# Side-chain substitutions in a nanobody against AlgB

The target is the alginate biosynthesis transcriptional regulatory protein AlgB from Desulfovibrionaceae, possibly a single domain of it.

Target sequence: MAEPVVLVIDDEPQLRSNLRDCFEDYGFTVLTAICAEDALEMLLREKVDACTVDIRLPGMTGNEFIAKASRMRPQLKFVIYTGSWNYEIPGDLANAGVTPEEIFNKPCEDPEIIARTIERLIARGAAAPRH

Starting nanobody (VHH): QVQLQESGGGLVQPGGSLRLSCAASGSTSGIFMMGWYRQVPGKERELVATILDDGFAMFADSARGRFTISRGNAKNTVYLQMNNLKPEDTAVYYCWSQKASADPEETWGQGTQVTVSS

The two are predicted to dock like this:
Amino acid sequence: MAEPVVLVIDDEPQLRSNLRDCFEDYGFTVLTAICAEDALEMLLREKVDACTVDIRLPGMTGNEFIAKASRMRPQLKFVIYTGSWNYEIPGDLANAGVTPEEIFNKPCEDPEIIARTIERLIARGAAAPRH
Amino acid sequence: QVQLQESGGGLVQPGGSLRLSCAASGSTSGIFMMGWYRQVPGKERELVATILDDGFAMFADSARGRFTISRGNAKNTVYLQMNNLKPEDTAVYYCWSQKASADPEETWGQGTQVTVSS
């Protein structure tokens, strides 16, 4: 089983570092980006299985990132990690497969729950039959 | 089947400019990204620039600021404007496209030579 590759997208250095450490300990290979534009360029070069996405990013928003990235990589999984209270999924992101179960609010006391969700999303996508 | 045809390559002096064109034909429905890679003999192909169907452009560091990429209206044509060319830009430039699908289908052109030499 290949080790999952997770891209953490957040402009806050300490949060990126904390998620990286937790996710690496969980068994993921972790890439990081400080903005959505850089993350999209990374998706052109790297095989990525899932992203954690901060909605409030400088420049391109996390919502815009997910809309573009899901078209670039239709099998890519997304988890939203946001400080935006009352965030609701736009309709176009629901078409990308993002559900309320994949939204986590900052601060998250135990980031391992995010990792477990990512693992479940990757496994579910790999096992689902195509229709 | 998508087919890509490049044009516009050639010989240019350092500091000069070239405009590459790439036209997609065949089963072009669903093409999401188009762009350019380049290859120096003995090295791997590397990204130069790509553009999404909504006009969002992405560039390699070596191209940012000197090159621009655009897409024709309602057409499956992409253009690469290369300014302030340097000898290290000498390469075969390949047009590239990818469809947005669960099994992304990518297509490559045959390449056009760009030579930057005094």

Residues are numbered sequentially along each chain, not by an antibody scheme. The target site comprises helical residues E37, L40, E41, L44, R45, K68, A69, R71 and M72, and loop residues M60, R73 and P74, mixing hydrophobic surface with charges.

Initially, the binder's CDR1 lies against target R71 and M72, CDR2 covers L40, L44 and M60, and CDR3 reaches P74. Binder D53, D54 and framework R64 form salt bridges with target R71, K68 and E41, respectively.

All structures and binding effects here are computed, with predictions drawn from modelled interfaces rather than measurements. Every substitution is in the binder, and each mutant is built from and compared with the working design, the best so far.

## F32P, M33I, T50L and S101F

This mutant is predicted to bind worse than the start. In CDR1, P32 keeps target M72 but loses R71, while I33 adds L44. In CDR2, L50 contacts target L44 as threonine did. CDR3's F101 replaces a serine that only grazed target P74, packing against L40, L43, L44, M72 and R73 and forming a backbone hydrogen bond with M72.

The pose shifts, however. Other contacts form, but binder R64 loses its salt bridge to target E41, F56 leaves E37 and M58 leaves L44. The gains apparently fail to repay the rearrangement, and the start remains the working design.

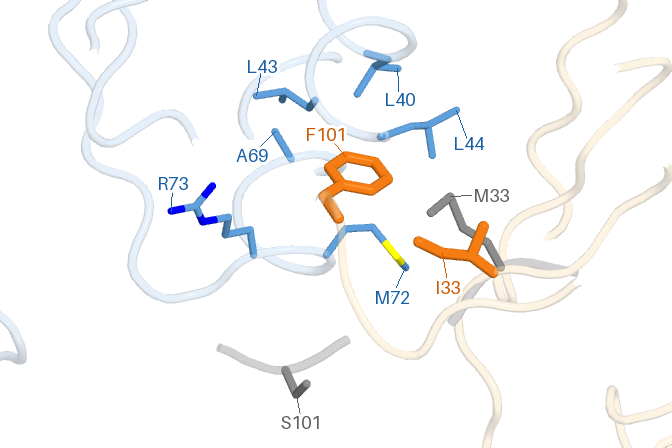
S101F and M33I near target L40, L43, L44, M72 and R73, with the old binder laid onto the new pose, old side chains gray, new ones orange and target residues blue. The close-ups each come from a single predicted structure, whose polar contacts are dashed; the description keeps to bonds found in a majority of the models.

## T50V and F56Y

Predicted affinity rises with this CDR2 pair. V50 retains the contact with target L44 while replacing a hydroxyl with a methyl, which plausibly suits a leucine neighbor. Y56 keeps target L40 and M60 and exchanges E37 for K68. Tyrosine offers a ring for hydrophobic packing and a polar tip compatible with nearby charges. Either substitution could be responsible, and both enter the working design.

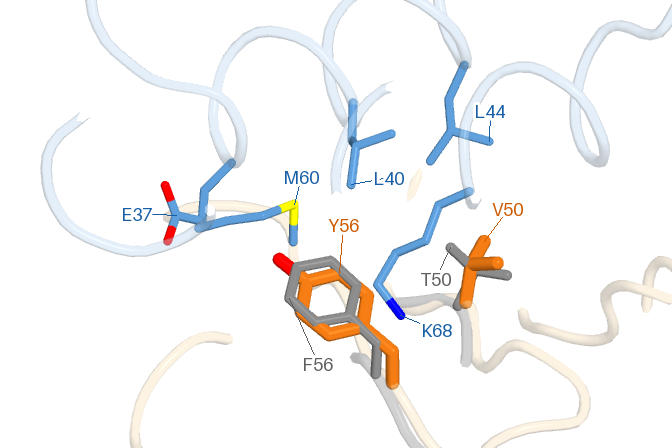
F56Y and T50V beside target E37, L40, L44, M60 and K68.

## V50F, D53N, F59Y and S101I

This mutant ranks far worse. It has no reliable modelled pose, so its contacts cannot explain the result. Previously, V50 met target L44 and D53 paired with R71, while F59 and S101 only brushed E41 and P74. A bulky ring at 50 might crowd the interface, and asparagine removes the charge at 53, but these are only possibilities.

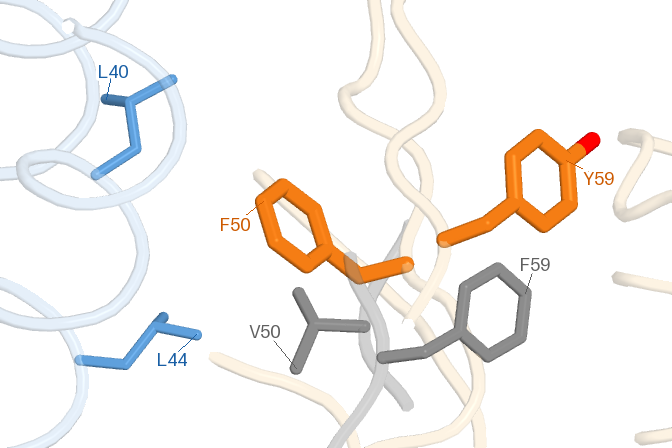
V50F and F59Y shown with target L40 and L44.

## V50M and D53K

These substitutions are expected to reduce affinity sharply. M50 still contacts target L44, but K53 gives up the salt bridge and hardly reaches R71. Binder M58 also loses target E41. Placing a positive charge near an arginine is a likely cost, although the longer side chain at 50 may contribute.

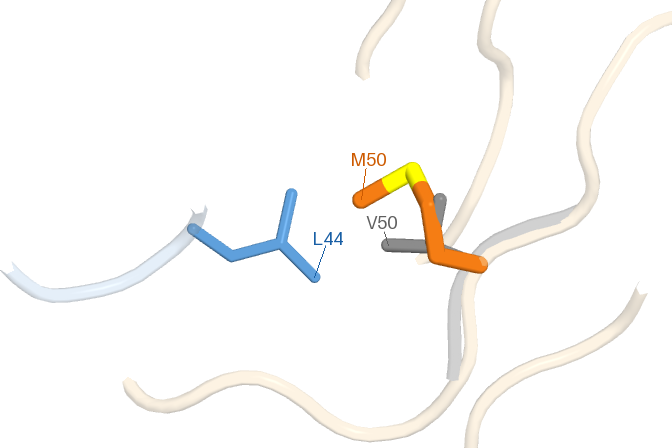
V50M next to target L44.

## F32V and M33L

This CDR1 mutant scores above the working design. V32 keeps target R71 and releases M72, while L33 takes over methionine's contact with M72. Binder A102 gains a contact with target Q75. A smaller residue at 32 and a less flexible one at 33 may fit this helix more comfortably. Both are carried forward.

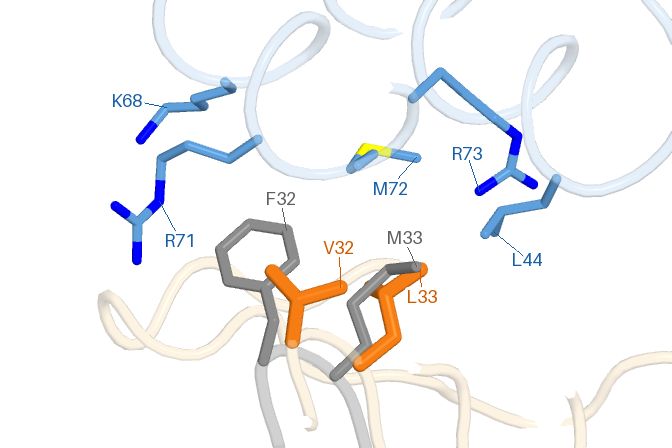
F32V and M33L near target L44, K68, R71, M72 and R73.

## L33M, Y56F, A100F and S101G

Predicted affinity falls. The two reversions keep their target partners: M72 for position 33, and L40, M60 and K68 for position 56. In CDR3, F100 adds target R71 to alanine's P74 contact, and G101 stays as marginal as serine. Binder M58 gains target M72, while A102 loses Q75. These modest changes offer no clear explanation, and the working design stands.

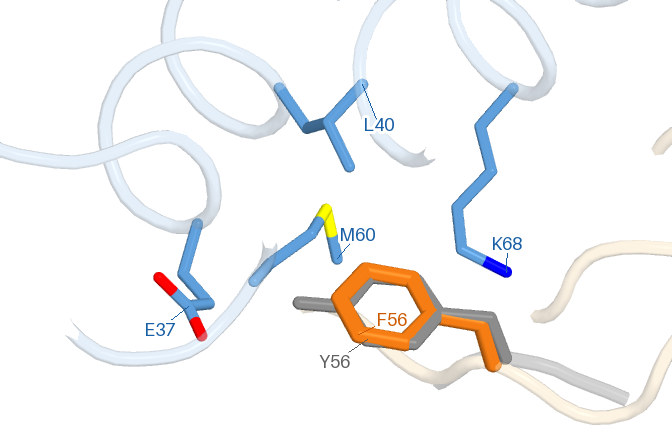
Y56F among target E37, L40, M60 and K68.

## Y56K and A100G

This mutant is predicted to bind far worse, and its pose is too uncertain to assign contacts. K56 replaces the ring that covered target L40, M60 and K68 with a flexible, positively charged chain, a plausible mismatch for two hydrophobic residues and another lysine. G100 removes the methyl group that met target P74.

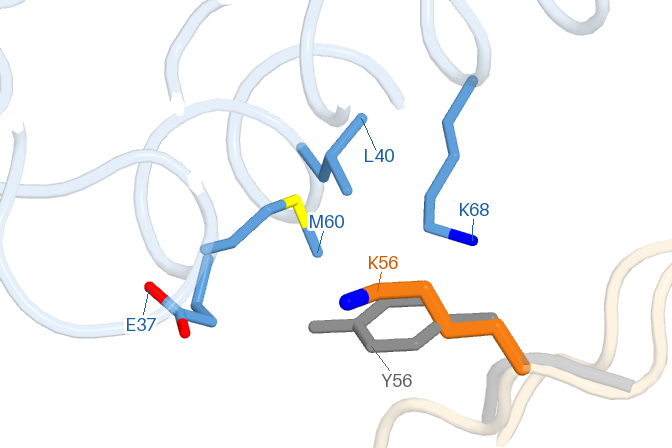
Y56K with target E37, L40, M60 and K68, the mutant laid onto the earlier design's pose.

## D53R and M58W

Predicted affinity drops steeply. R53 loses the salt bridge to target R71 and finds no lasting partner. W58, also in CDR2, retains target E41 and L44 but loses L40, perhaps because its large ring fits poorly. New CDR3 contacts with target L44, M72 and K47 do not compensate. As with D53K, repulsion from R71 is a reasonable suspect, though again it is not tested alone.

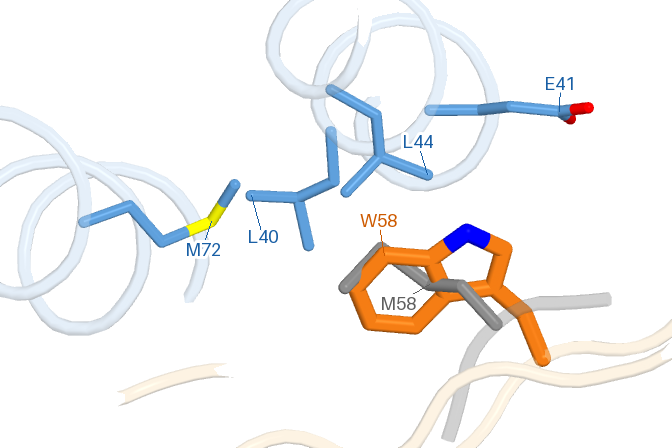
M58W beside target L40, E41, L44 and M72.

## D53Q and A102D

This mutant ranks about level with the working design. Q53 loses the salt bridge to target R71 and has no persistent contact. D102 keeps alanine's packing against target Q75 and adds a hydrogen bond to its backbone. The gain may offset the loss, or both may be minor. The salt bridge thus appears dispensable in this combination, suggesting that a neutral residue at 53 is easier to accept than a positive one. Neither substitution is kept.

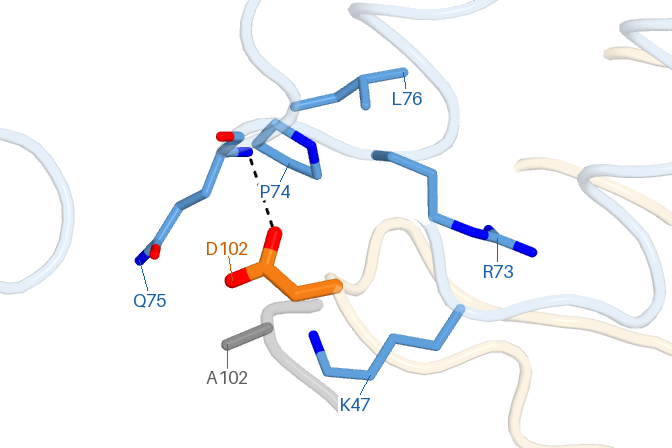
A102D near target K47, R73, P74, Q75 and L76, with the old binder laid onto the new pose.

## L33M and Y56F

The two reversions, now without CDR3 substitutions, score below the working design. M33 still meets target M72, and F56 still meets L40, M60 and K68. Once more, binder M58 gains target M72 and A102 loses Q75. This pair is therefore enough to lower predicted affinity. Since F56 also reaches K68, any advantage of tyrosine must be subtler than simply touching that residue.

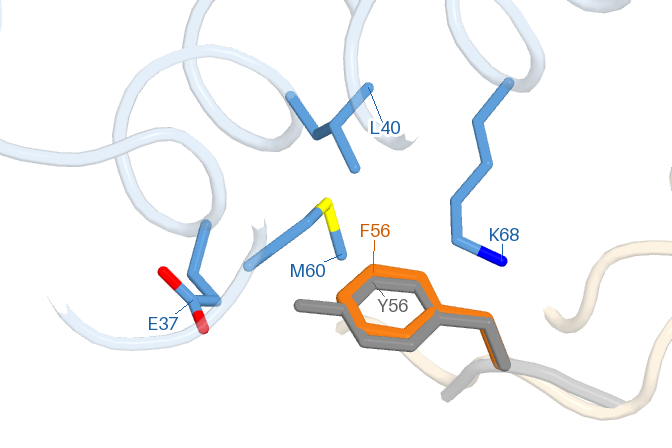
Y56F against target E37, L40, M60 and K68.

## V32T and L52H

This pair is expected to reduce affinity greatly. Valine at 32 packed against target R71, whereas T32 only skims R71 and M72. In CDR2, leucine at 52 contacted target K68 and M72, but H52 keeps only M72. Both substitutions add polarity and loosen packing, suggesting that the hydrocarbon portions of the target's arginine and lysine are useful binding surface.

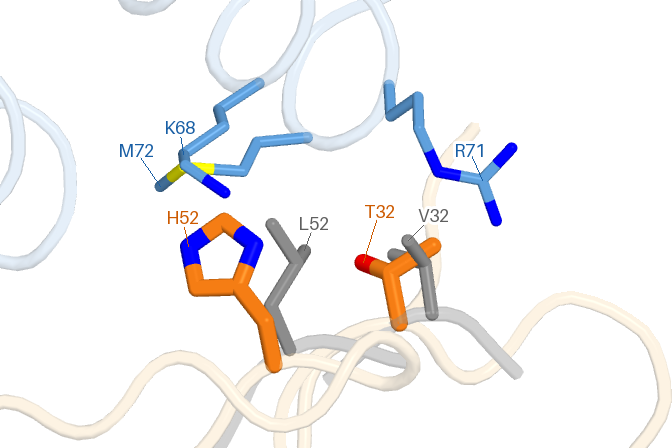
L52H and V32T near target K68, R71 and M72.

## Y56M and S101N

This mutant scores far below the working design. M56 reaches the same target residues as tyrosine, L40, M60 and K68, and N101 remains at the fringe of P74. Binder M58 loses target E41. The contacts alone explain little of so large a drop, but a flexible methionine may cover this patch less well than a flat ring.

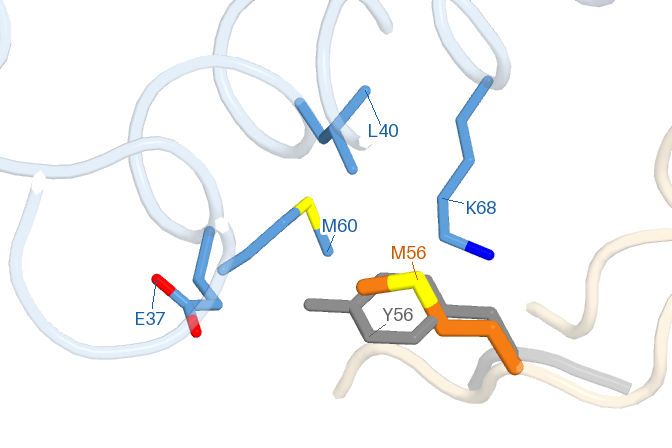
Y56M among target E37, L40, M60 and K68.

## F59R and A100G

Predicted affinity is essentially unchanged. CDR2's R59, like phenylalanine, only brushes target E41 and makes no salt bridge. G100 trades packing on target P74 for glancing contacts with R71, M72 and P74. Because glycine is tolerated here, Y56K becomes the likelier cause of the earlier drop with A100G. The working design stays as it is.

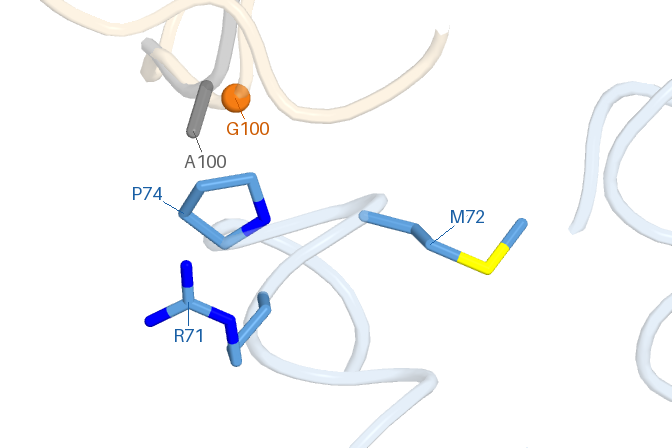
A100G near target R71, M72 and P74.

## D54E and M58F

This CDR2 mutant ranks about the same as the working design. E54 preserves the salt bridge to target K68 and adds packing against it. F58 keeps target L40, E41 and L44 and also reaches M72. Conserving charge at one position and hydrophobicity at the other seems acceptable, but the extra contacts bring no predicted gain, and neither substitution is adopted.

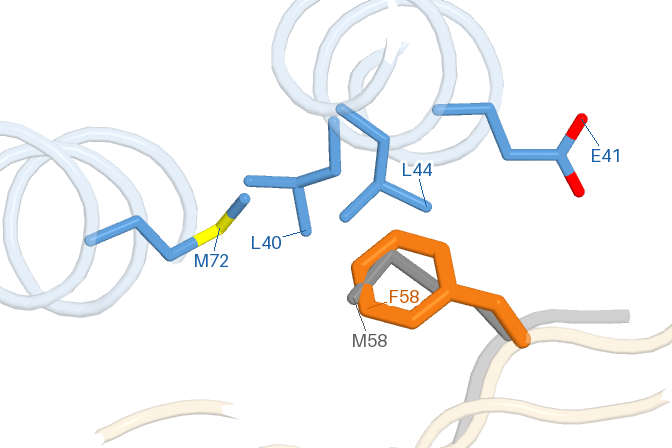
M58F beside target L40, E41, L44 and M72.

## L33M and V50T

These reversions rank worse. M33 keeps target M72 and T50 keeps L44, so the contacts do not account for the decline. Threonine's hydroxyl may be less suitable beside leucine. L33M is also common to all three lower-ranked reversion mutants, which hints at a preference for leucine without isolating it.

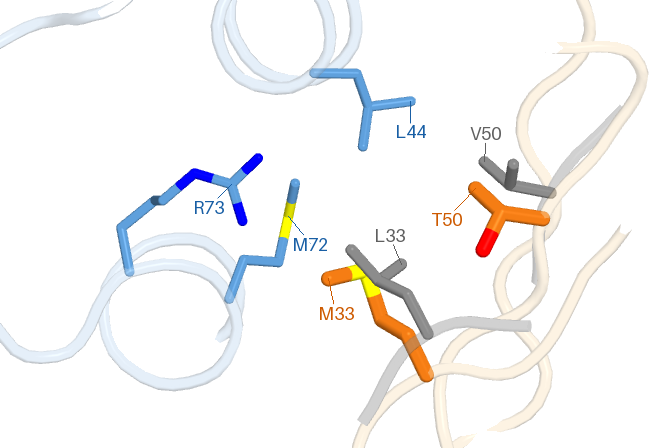
L33M and V50T with target L44, M72 and R73.

## L33S and Y56M

This mutant is predicted to bind much worse. Small, polar S33 loses target M72 and only grazes L44, while M56 retains L40, M60 and K68. Uncovering M72 probably costs hydrophobic packing. However, both mutants carrying Y56M fall sharply, so loss of the ring may matter as well.

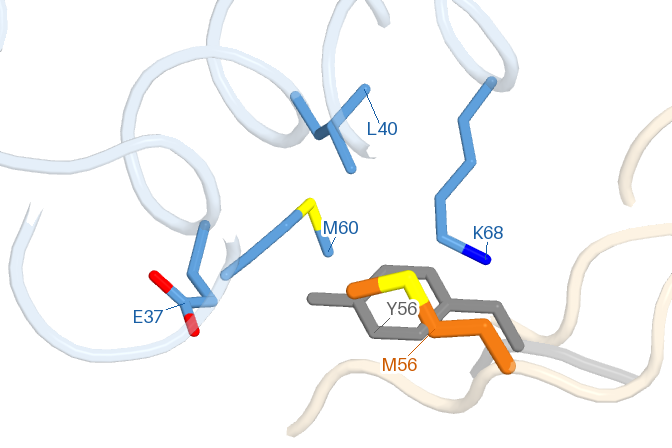
Y56M next to target E37, L40, M60 and K68.

## L52Y, Q98L, D103S and E105A

Together, these substitutions are expected to enhance affinity. Y52 keeps packing against target K68 and adds a hydrogen bond to its backbone, while giving up M72. In CDR3, L98 exchanges glutamine's hydrogen bond to target R73 for packing on M72, so it may cover what position 52 releases.

Positions 103 and 105 have no stable target contact before or after, although their substitutions remove two negative charges. Binder A102 loses target Q75, showing that this contact is not required for a better prediction. No single substitution can be credited, and all four are kept.

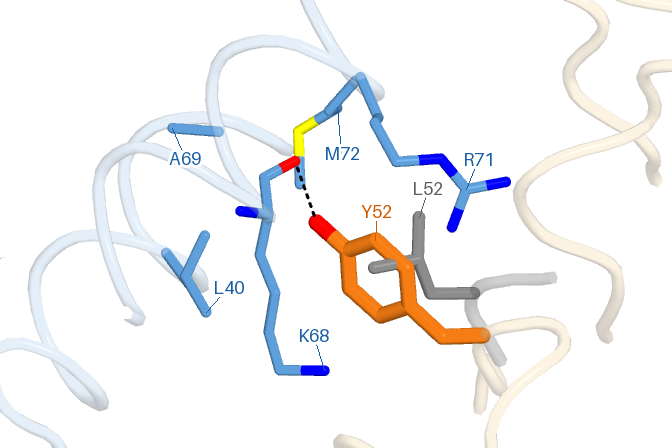
L52Y near target L40, K68, A69, R71 and M72.

## The final design

The best design combines F32V, M33L, T50V, L52Y, F56Y, Q98L, D103S and E105A. It ranks far better than the start, and its interface is predicted with confidence.

Final sequence: QVQLQESGGGLVQPGGSLRLSCAASGSTSGIVLMGWYRQVPGKERELVAVIYDDGYAMFADSARGRFTISRGNAKNTVYLQMNNLKPEDTAVYYCWSLKASASPAETWGQGTQVTVSS

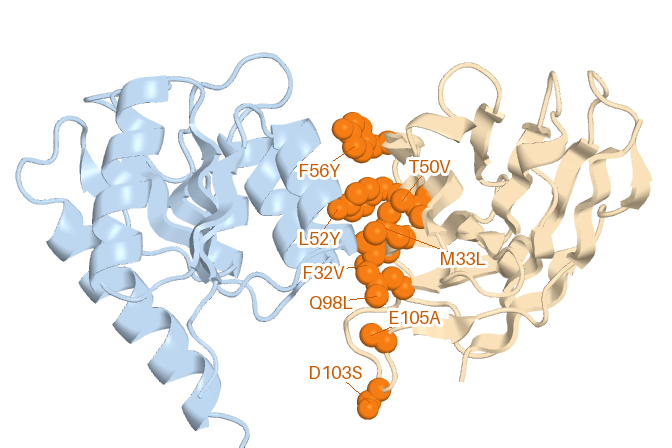
The final complex, with the target pale blue, the binder pale orange and side chains that differ from the start as orange spheres.

## What this target wants from a binder

The predictions favor moderately sized hydrophobic side chains against the target's helices: binder V32 on R71, L33 and L98 on M72, and V50 on L44. Binder position 58, spanning target L40, E41 and L44, accepts methionine or phenylalanine. Tyrosine is favored at 56, over target L40, M60 and K68, and at 52, where it both packs and hydrogen-bonds with K68. These preferences are inferred from combinations of substitutions.

Around this core, the best-ranked design pairs binder D53 with target R71, D54 with K68 and R64 with E41. Glutamate appears acceptable at 54, and glutamine can be tolerated at 53. Binder A100 contacts target P74 but seems less critical.

The predictions argue against positive charge at binder position 53, non-aromatic residues at 56, larger side chains at 50, and polar replacements that loosen packing at 32, 33 or 52. They favor matching shape and chemistry within the existing pose over simply adding contacts.